Side-chain swaps in a nanobody against fluoroacetyl-CoA thioesterase

The target is a bacterial fluoroacetyl-CoA thioesterase: MKEVPADLQEELTIATTPEMGTTHLGPGRSFYSTPSLVGHIEALCLRMLSRFLDEGENSVGYRVEVKHLAPTPIGQRVTIRGRLVEADGRRFVFTVEAYNEGGVKIAEGLHERRVIDVSRFVERAASPR

The starting nanobody, numbered sequentially along its chain: QVQLVESGGGLVQPGGSLRLSCAASGFTISDYQISWVRQAPGEGFEWVSSINKGGRITDGDSAKGRFTTSRDDAKNTLYLQMSNLQPEDTGVYYCATTEIQGKYRLIFSWGQGTQVTVSS

Predicted structure:
Amino acid sequence: MKEVPADLQEELTIATTPEMGTTHLGPGRSFYSTPSLVGHIEALCLRMLSRFLDEGENSVGYRVEVKHLAPTPIGQRVTIRGRLVEADGRRFVFTVEAYNEGGVKIAEGLHERRVIDVSRFVERAASPR
Amino acid sequence: QVQLVESGGGLVQPGGSLRLSCAASGFTISDYQISWVRQAPGEGFEWVSSINKGGRITDGDSAKGRFTTSRDDAKNTLYLQMSNLQPEDTGVYYCATTEIQGKYRLIFSWGQGTQVTVSS
């Protein structure tokens, strides 16, 4: 595993598609869903670590704590920002924020990831002893 | 500075053709997956096509049989050749550097888009 900068931060944009929308609010009322938001937060933080990993390494999600503060209609863009705030061996904690096109903060929270050796991780999962 | 600039949009009649261009600067276009994404007024975004680092093209349902994606590495430019255009193809077309992680489509750089209008 390579050295991870203490000031690591990154942002990405999500083009919200109908498949990312809520379906339980009735026809024509589709909003960027919380499950989609959580998935995109994980994808961002996975990517943030990826370029500091050695061959045979990856990261797995350990904790997600997210408040979904405001709705976003499907068809708007969402900006998600991640910042590394804790790094301890193979443990990494990010603060995360998300914004809609109007600059409204729609989410905030934390995401923790653990860097693993993929072969060992798979072996432990297959052999619970 | 990473930039993507779309061009070639315009007004065409149904059945017409357009060729969109996406000029990249500040990076080498063949080092990334690049996608065409569109949005009709009042609608969600729709993925049109992608080309990966190796040059493999993946078309969305709306593009199959009508649109051809290509990349000119020497000009650092992505193209979308559109044929048999219909009013449903009206919208703003963007090129973007993208990453696909399972079902998640992540965008890291966008162009400002080019307007395509199909009407009689």

All structures and binding effects here are computed rather than measured, so they may be mistaken.

1. We begin with F108W, in the nanobody's CDR3 loop, and predicted binding is much weaker. In the starting design, our parent, F108 rests against the target's L12, on a strand, and R47, on a helix. With tryptophan, no reliable bound arrangement emerges. The larger ring may be too much for this space, and we keep the parent.

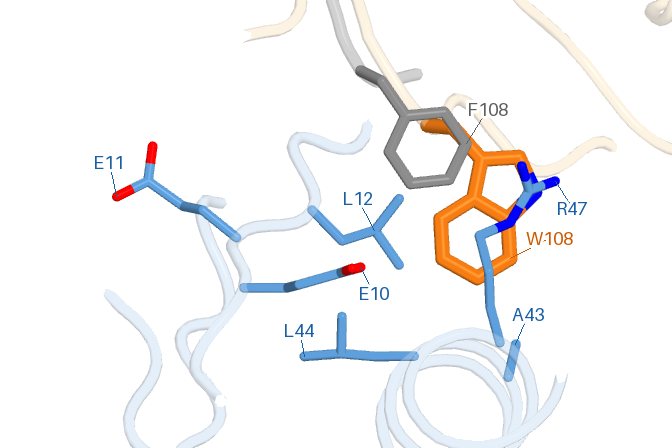
F108W near target L12, A43, L44 and R47, with the old side chain in gray, the new one in orange and target residues in blue. These views use one predicted model apiece and draw its polar contacts as dashes; the description keeps to bonds found in a majority of the models.

2. With Q101V, also in CDR3, predicted binding is stronger. The glutamine touches target A43 and hydrogen bonds to its backbone. Valine gives up that bond, stays against A43 and adds contact with L46. Both of those helix residues are nonpolar, so I infer that a compact hydrophobic group is worth more here than the hydrogen bond. This mutant becomes the parent.

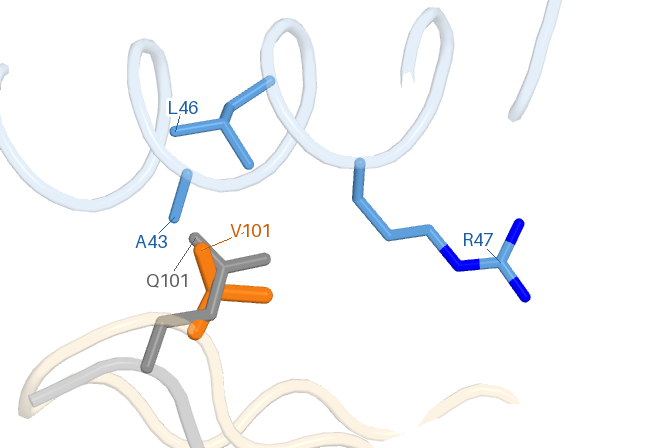
Q101V beside target A43, L46 and R47.

3. V101T makes predicted binding much weaker. Threonine has nearly the shape of valine, with a hydroxyl in place of a methyl, yet the complex can no longer be placed with confidence. Facing target A43 and L46, that hydroxyl would probably shed water without finding a good partner. Valine stays.

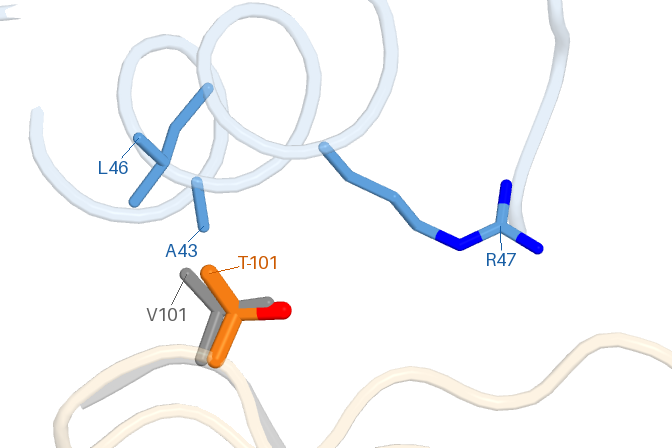
V101T with the target helix residues A43, L46 and R47.

4. Next comes I107H in CDR3, with a large drop in predicted binding. The parent's I107 forms a backbone-to-backbone hydrogen bond with target T13, as paired strands do, and also lies against that residue. Histidine yields no dependable complex. Its backbone could in principle make the same bond, which suggests that the side chain helps hold the pairing together. We keep isoleucine.

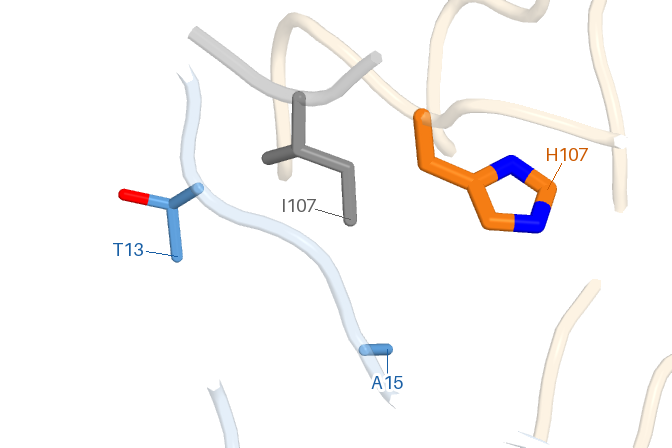
I107H next to target T13 and A15.

5. For its CDR3 neighbor, L106V, predicted binding is far weaker. Leucine spans from L12 on the target's strand to A43 on its helix. The shorter valine keeps L12 and touches I14, but loses A43. Meanwhile the nanobody's I107 and framework W110 both stop nestling against target T13. Leucine's reach seems to help seat this whole stretch, so it remains.

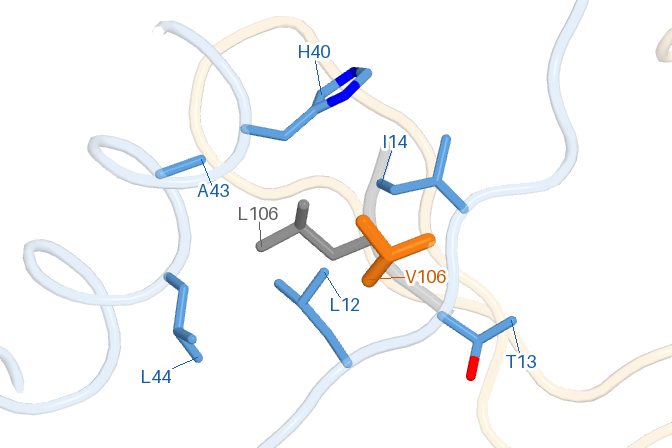
L106V among target L12, T13, I14, H40, A43 and L44.

6. F108E leaves predicted binding much weaker. You might expect glutamate to pair with target R47, which the phenylalanine touches, but no trustworthy bound structure appears. The swap also brings a charge up to hydrophobic L12, just along the target chain from the acidic E10 and E11. That may be the cost, and the parent is unchanged.

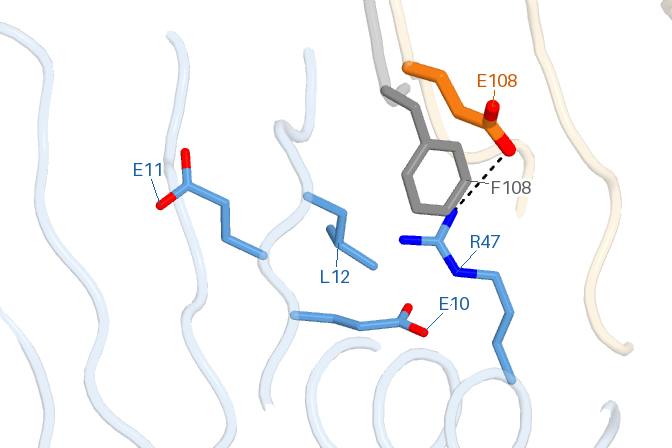
F108E near target E10, E11, L12 and R47.

7. Predicted binding is stronger with E99I, another CDR3 swap. The glutamate lies against target R47 and forms a salt bridge with it. Isoleucine cannot make that bridge, but it keeps touching R47 and reaches L12 as well. Elsewhere, the nanobody's framework Y94 loses its hydrogen bond to target R77.

Why might this trade pay? Surface salt bridges compete with water and often contribute little, whereas isoleucine can cover nonpolar surface on both the leucine and the arginine's hydrocarbon stem. The parent now carries Q101V+E99I.

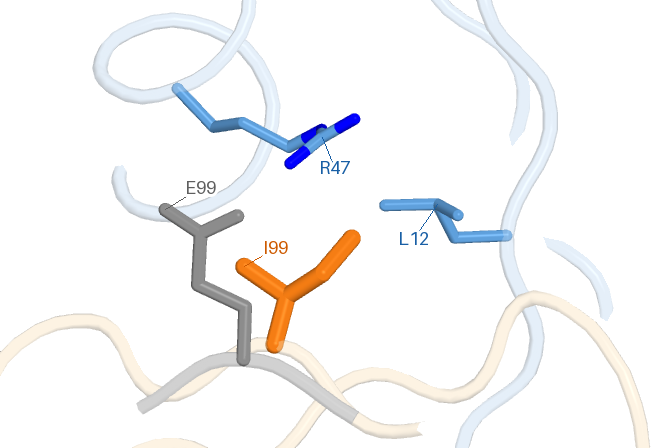
E99I with target L12 and R47.

8. I99A gives weaker predicted binding. Alanine still touches target R47 but falls short of L12. The nanobody's Y94 regains its hydrogen bond and close contact with target R77, and that does not make up the difference. This supports the idea that isoleucine helps by reaching L12, beyond merely removing a charge. We retain I99.

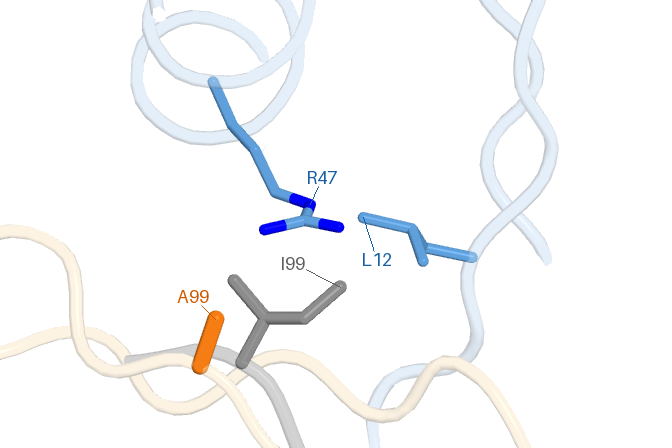
I99A alongside target L12 and R47.

9. With V101F, predicted binding falls sharply. Valine sits against target A43 and L46, while the phenylalanine mutant has no convincing placement on the target. Being hydrophobic is evidently not enough. Taking glutamine, threonine and phenylalanine together, I read this spot on the helix as suiting something both small and nonpolar, and V101 stays.

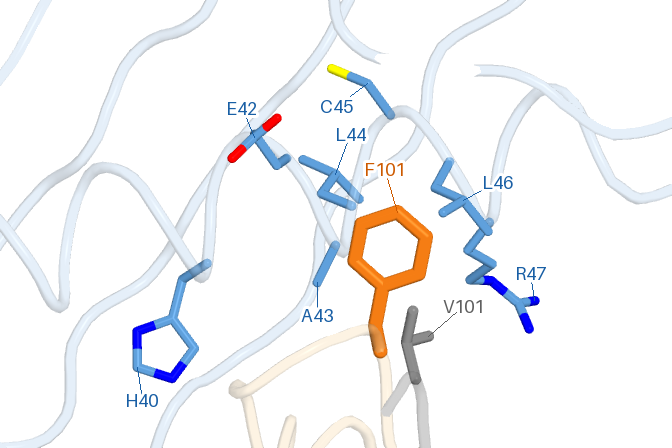
V101F laid onto the parent's pose, with target H40, A43, L46 and R47 among the residues drawn.

10. Now I107Q, for which predicted binding is weaker. Glutamine preserves the backbone hydrogen bond with target T13 and adds one to the backbone of A15. However, it loses isoleucine's snug contact with T13, and the nanobody's W110 loses its own contact with that residue. The extra hydrogen bond apparently cannot repay the looser fit, so the parent stands.

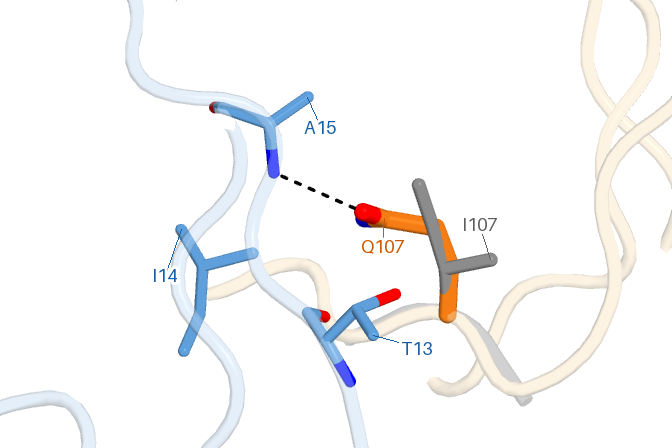
I107Q beside target T13, I14 and A15.

11. L106I weakens predicted binding greatly. In the current parent, L106 touches target L12, I14 and A43, and its isomer gives no reliable complex. Isoleucine, like valine, branches right next to the backbone, whereas leucine branches one carbon farther out. That difference may let leucine extend between the target's strand and helix, and we keep it.

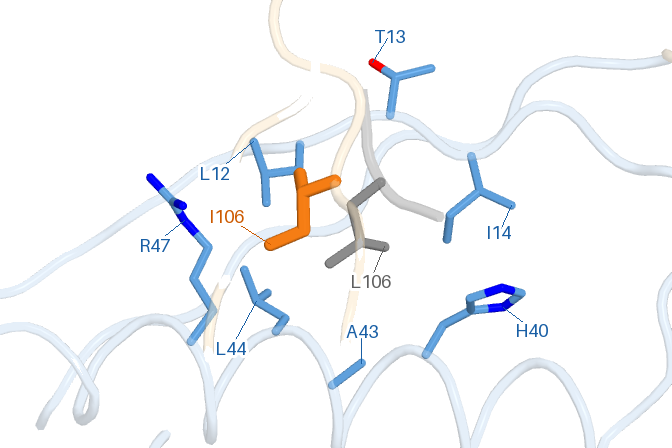
L106I laid onto the parent's pose, among target L12, T13, I14, H40, A43, L44 and R47.

12. At R105A, in CDR3, predicted binding is again much weaker. The arginine only grazes target T13, yet with alanine the nanobody has no well-defined position on the target. The contacts do not explain this. Perhaps arginine supports the shape of the loop, but that is a guess. R105 is retained.

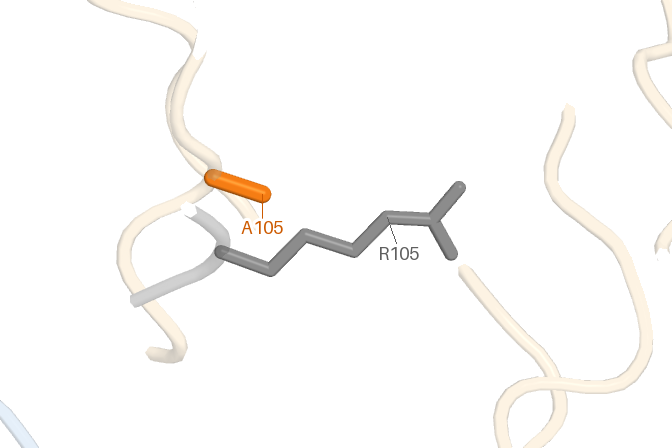
R105A laid onto the parent's pose, with no target residue close enough to be drawn.

13. The CDR3 swap Y104K brings a large loss in predicted binding. Tyrosine lies over G39, H40 and A43 of the target helix, and lysine leaves the bound arrangement uncertain. Glycine and alanine leave a shallow surface that a flat ring can cover well. A flexible, charged chain is probably a poor substitute, and tyrosine stays.

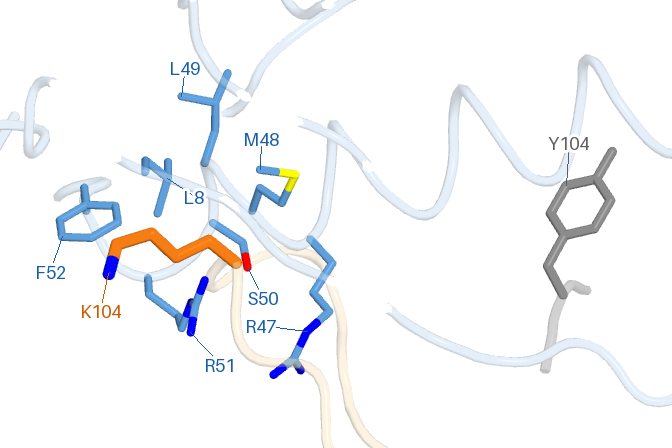
Y104K laid onto the parent's pose, with target L8, R47, M48 and F52 among the residues drawn.

14. For I107K, predicted binding is far weaker. The parent's isoleucine has both backbone pairing and side-chain contact with target T13, and the lysine mutant gives no credible complex. Lysine is unbranched and charged, so it plausibly offers less of the compact surface that fits against this strand. The parent does not change.

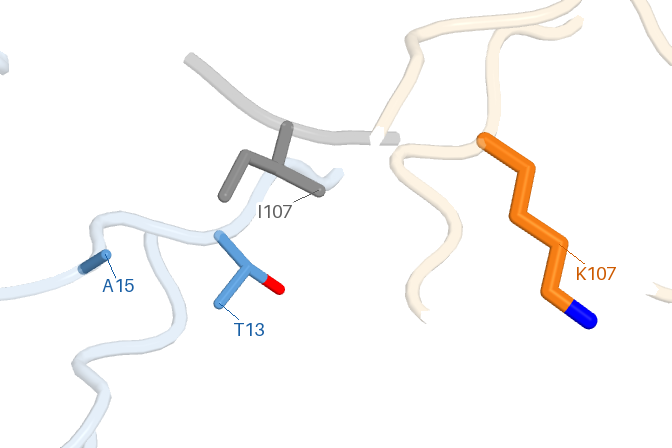
I107K laid onto the parent's pose, near target T13 and A15.

15. I107L also produces much weaker predicted binding. Leucine matches isoleucine in size and hydrophobicity, yet the association with target T13 gives way to an uncertain placement. Isoleucine's branch next to the backbone favors an extended strand, and histidine, glutamine, lysine and leucine all lack it. That is a plausible common explanation, and we keep I107. Notice that the adjacent positions 106 and 107 prefer opposite isomers.

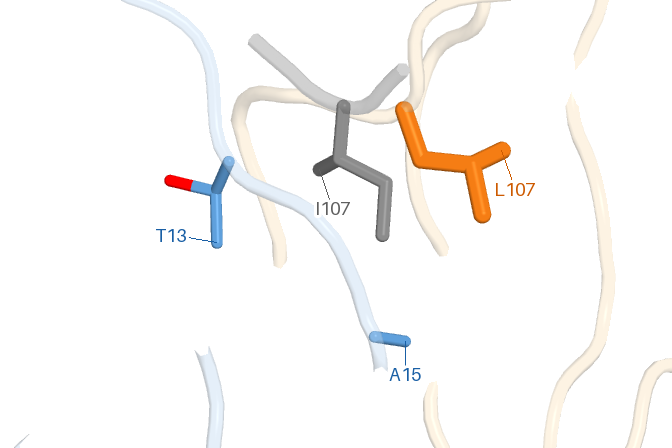
I107L laid onto the parent's pose, next to target T13 and A15.

16. We return to I107H, this time in a parent that includes E99I, and predicted binding is once more much weaker. Where isoleucine pairs with target T13, histidine again yields no dependable bound structure. The gain at position 99 does not rescue this swap, so isoleucine remains.

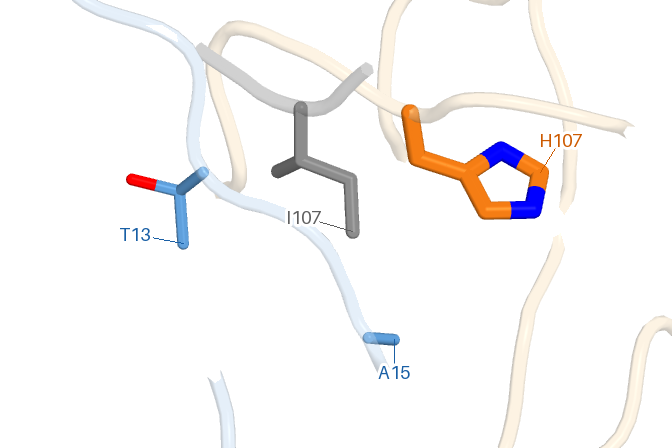
I107H with the target strand residues T13 and A15.

17. With R105H, predicted binding drops steeply. The arginine's contact with target T13 is marginal, but the histidine mutant, like the alanine one, cannot be positioned reliably. The contacts again offer no explanation. Arginine's length or charge may matter in some indirect way, and it stays.

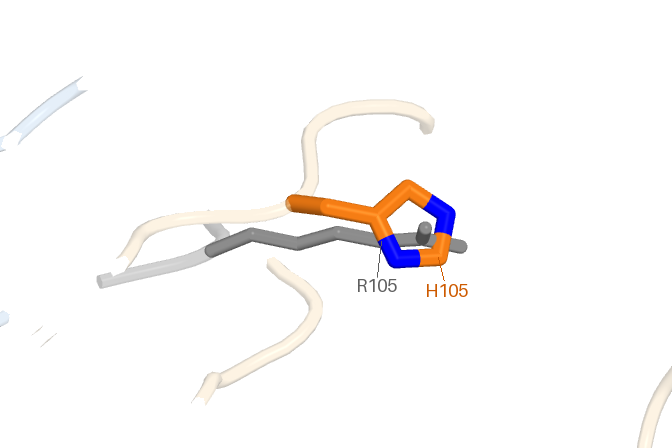
R105H, with no target residue near enough to be drawn.

18. F108G makes predicted binding stronger. In this parent, F108 touches target L12 but no longer R47, and glycine only brushes L12. Lost contact does not explain a gain. Since the nanobody's I99 already covers L12 and R47, the ring may be dispensable, and removing it could ease crowding or let the loop settle. That would fit the result with bulky tryptophan, while glutamate may suffer from its charge, though both were tried in earlier parents. We carry this swap forward.

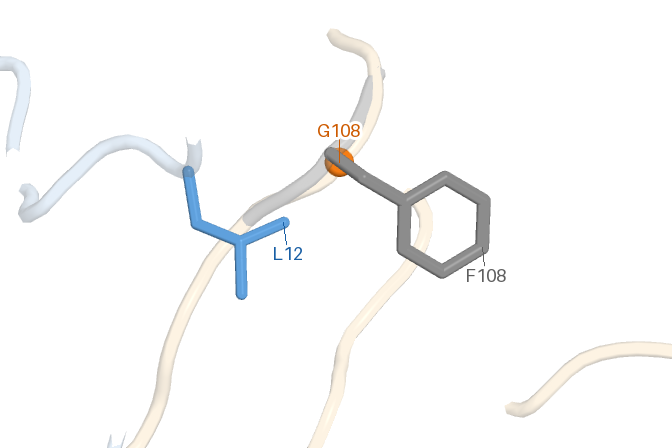
F108G beside target L12.

The best design overall is therefore E99I+Q101V+F108G. Its predicted binding is much stronger than that of the starting nanobody, and its interface is modelled with confidence.

Its sequence is: QVQLVESGGGLVQPGGSLRLSCAASGFTISDYQISWVRQAPGEGFEWVSSINKGGRITDGDSAKGRFTTSRDDAKNTLYLQMSNLQPEDTGVYYCATTIIVGKYRLIGSWGQGTQVTVSS

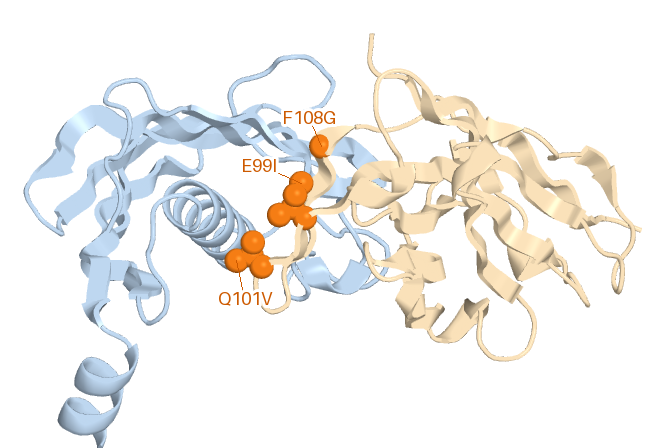
The whole final complex, with the target in pale blue, the nanobody in pale orange and the side chains that differ from the start as orange spheres.

So what does this target want from a binder? The predictions favor close-fitting, largely nonpolar coverage of the strand around L12 and the helix from G39 to R47. On the nanobody, that means isoleucine at 99 to reach target L12 and R47, a small hydrophobic valine at 101 against A43 and L46, and tyrosine at 104 over G39, H40 and A43. Leucine at 106 links target L12, I14 and A43, while isoleucine at 107 pairs backbones with T13. Glycine is favored at 108, and arginine at 105 is worth keeping despite its slight contact.

The framework carries the rest of the modelled interface, although no swap tests it. The nanobody's Q39 hydrogen bonds to the backbone of target G75. Its F45 pairs backbones with target T16 and lies against A15, T16, G75 and R77, and its W110 covers T13, A15 and R77.

The predictions argue against shrinking 99 to alanine, a polar group or large ring at 101, lysine at 104, and tryptophan or glutamate at 108. They also disfavor even conservative swaps at 106 and 107. On this surface, they generally favor a nonpolar side chain of the right shape over an extra hydrogen bond or salt bridge.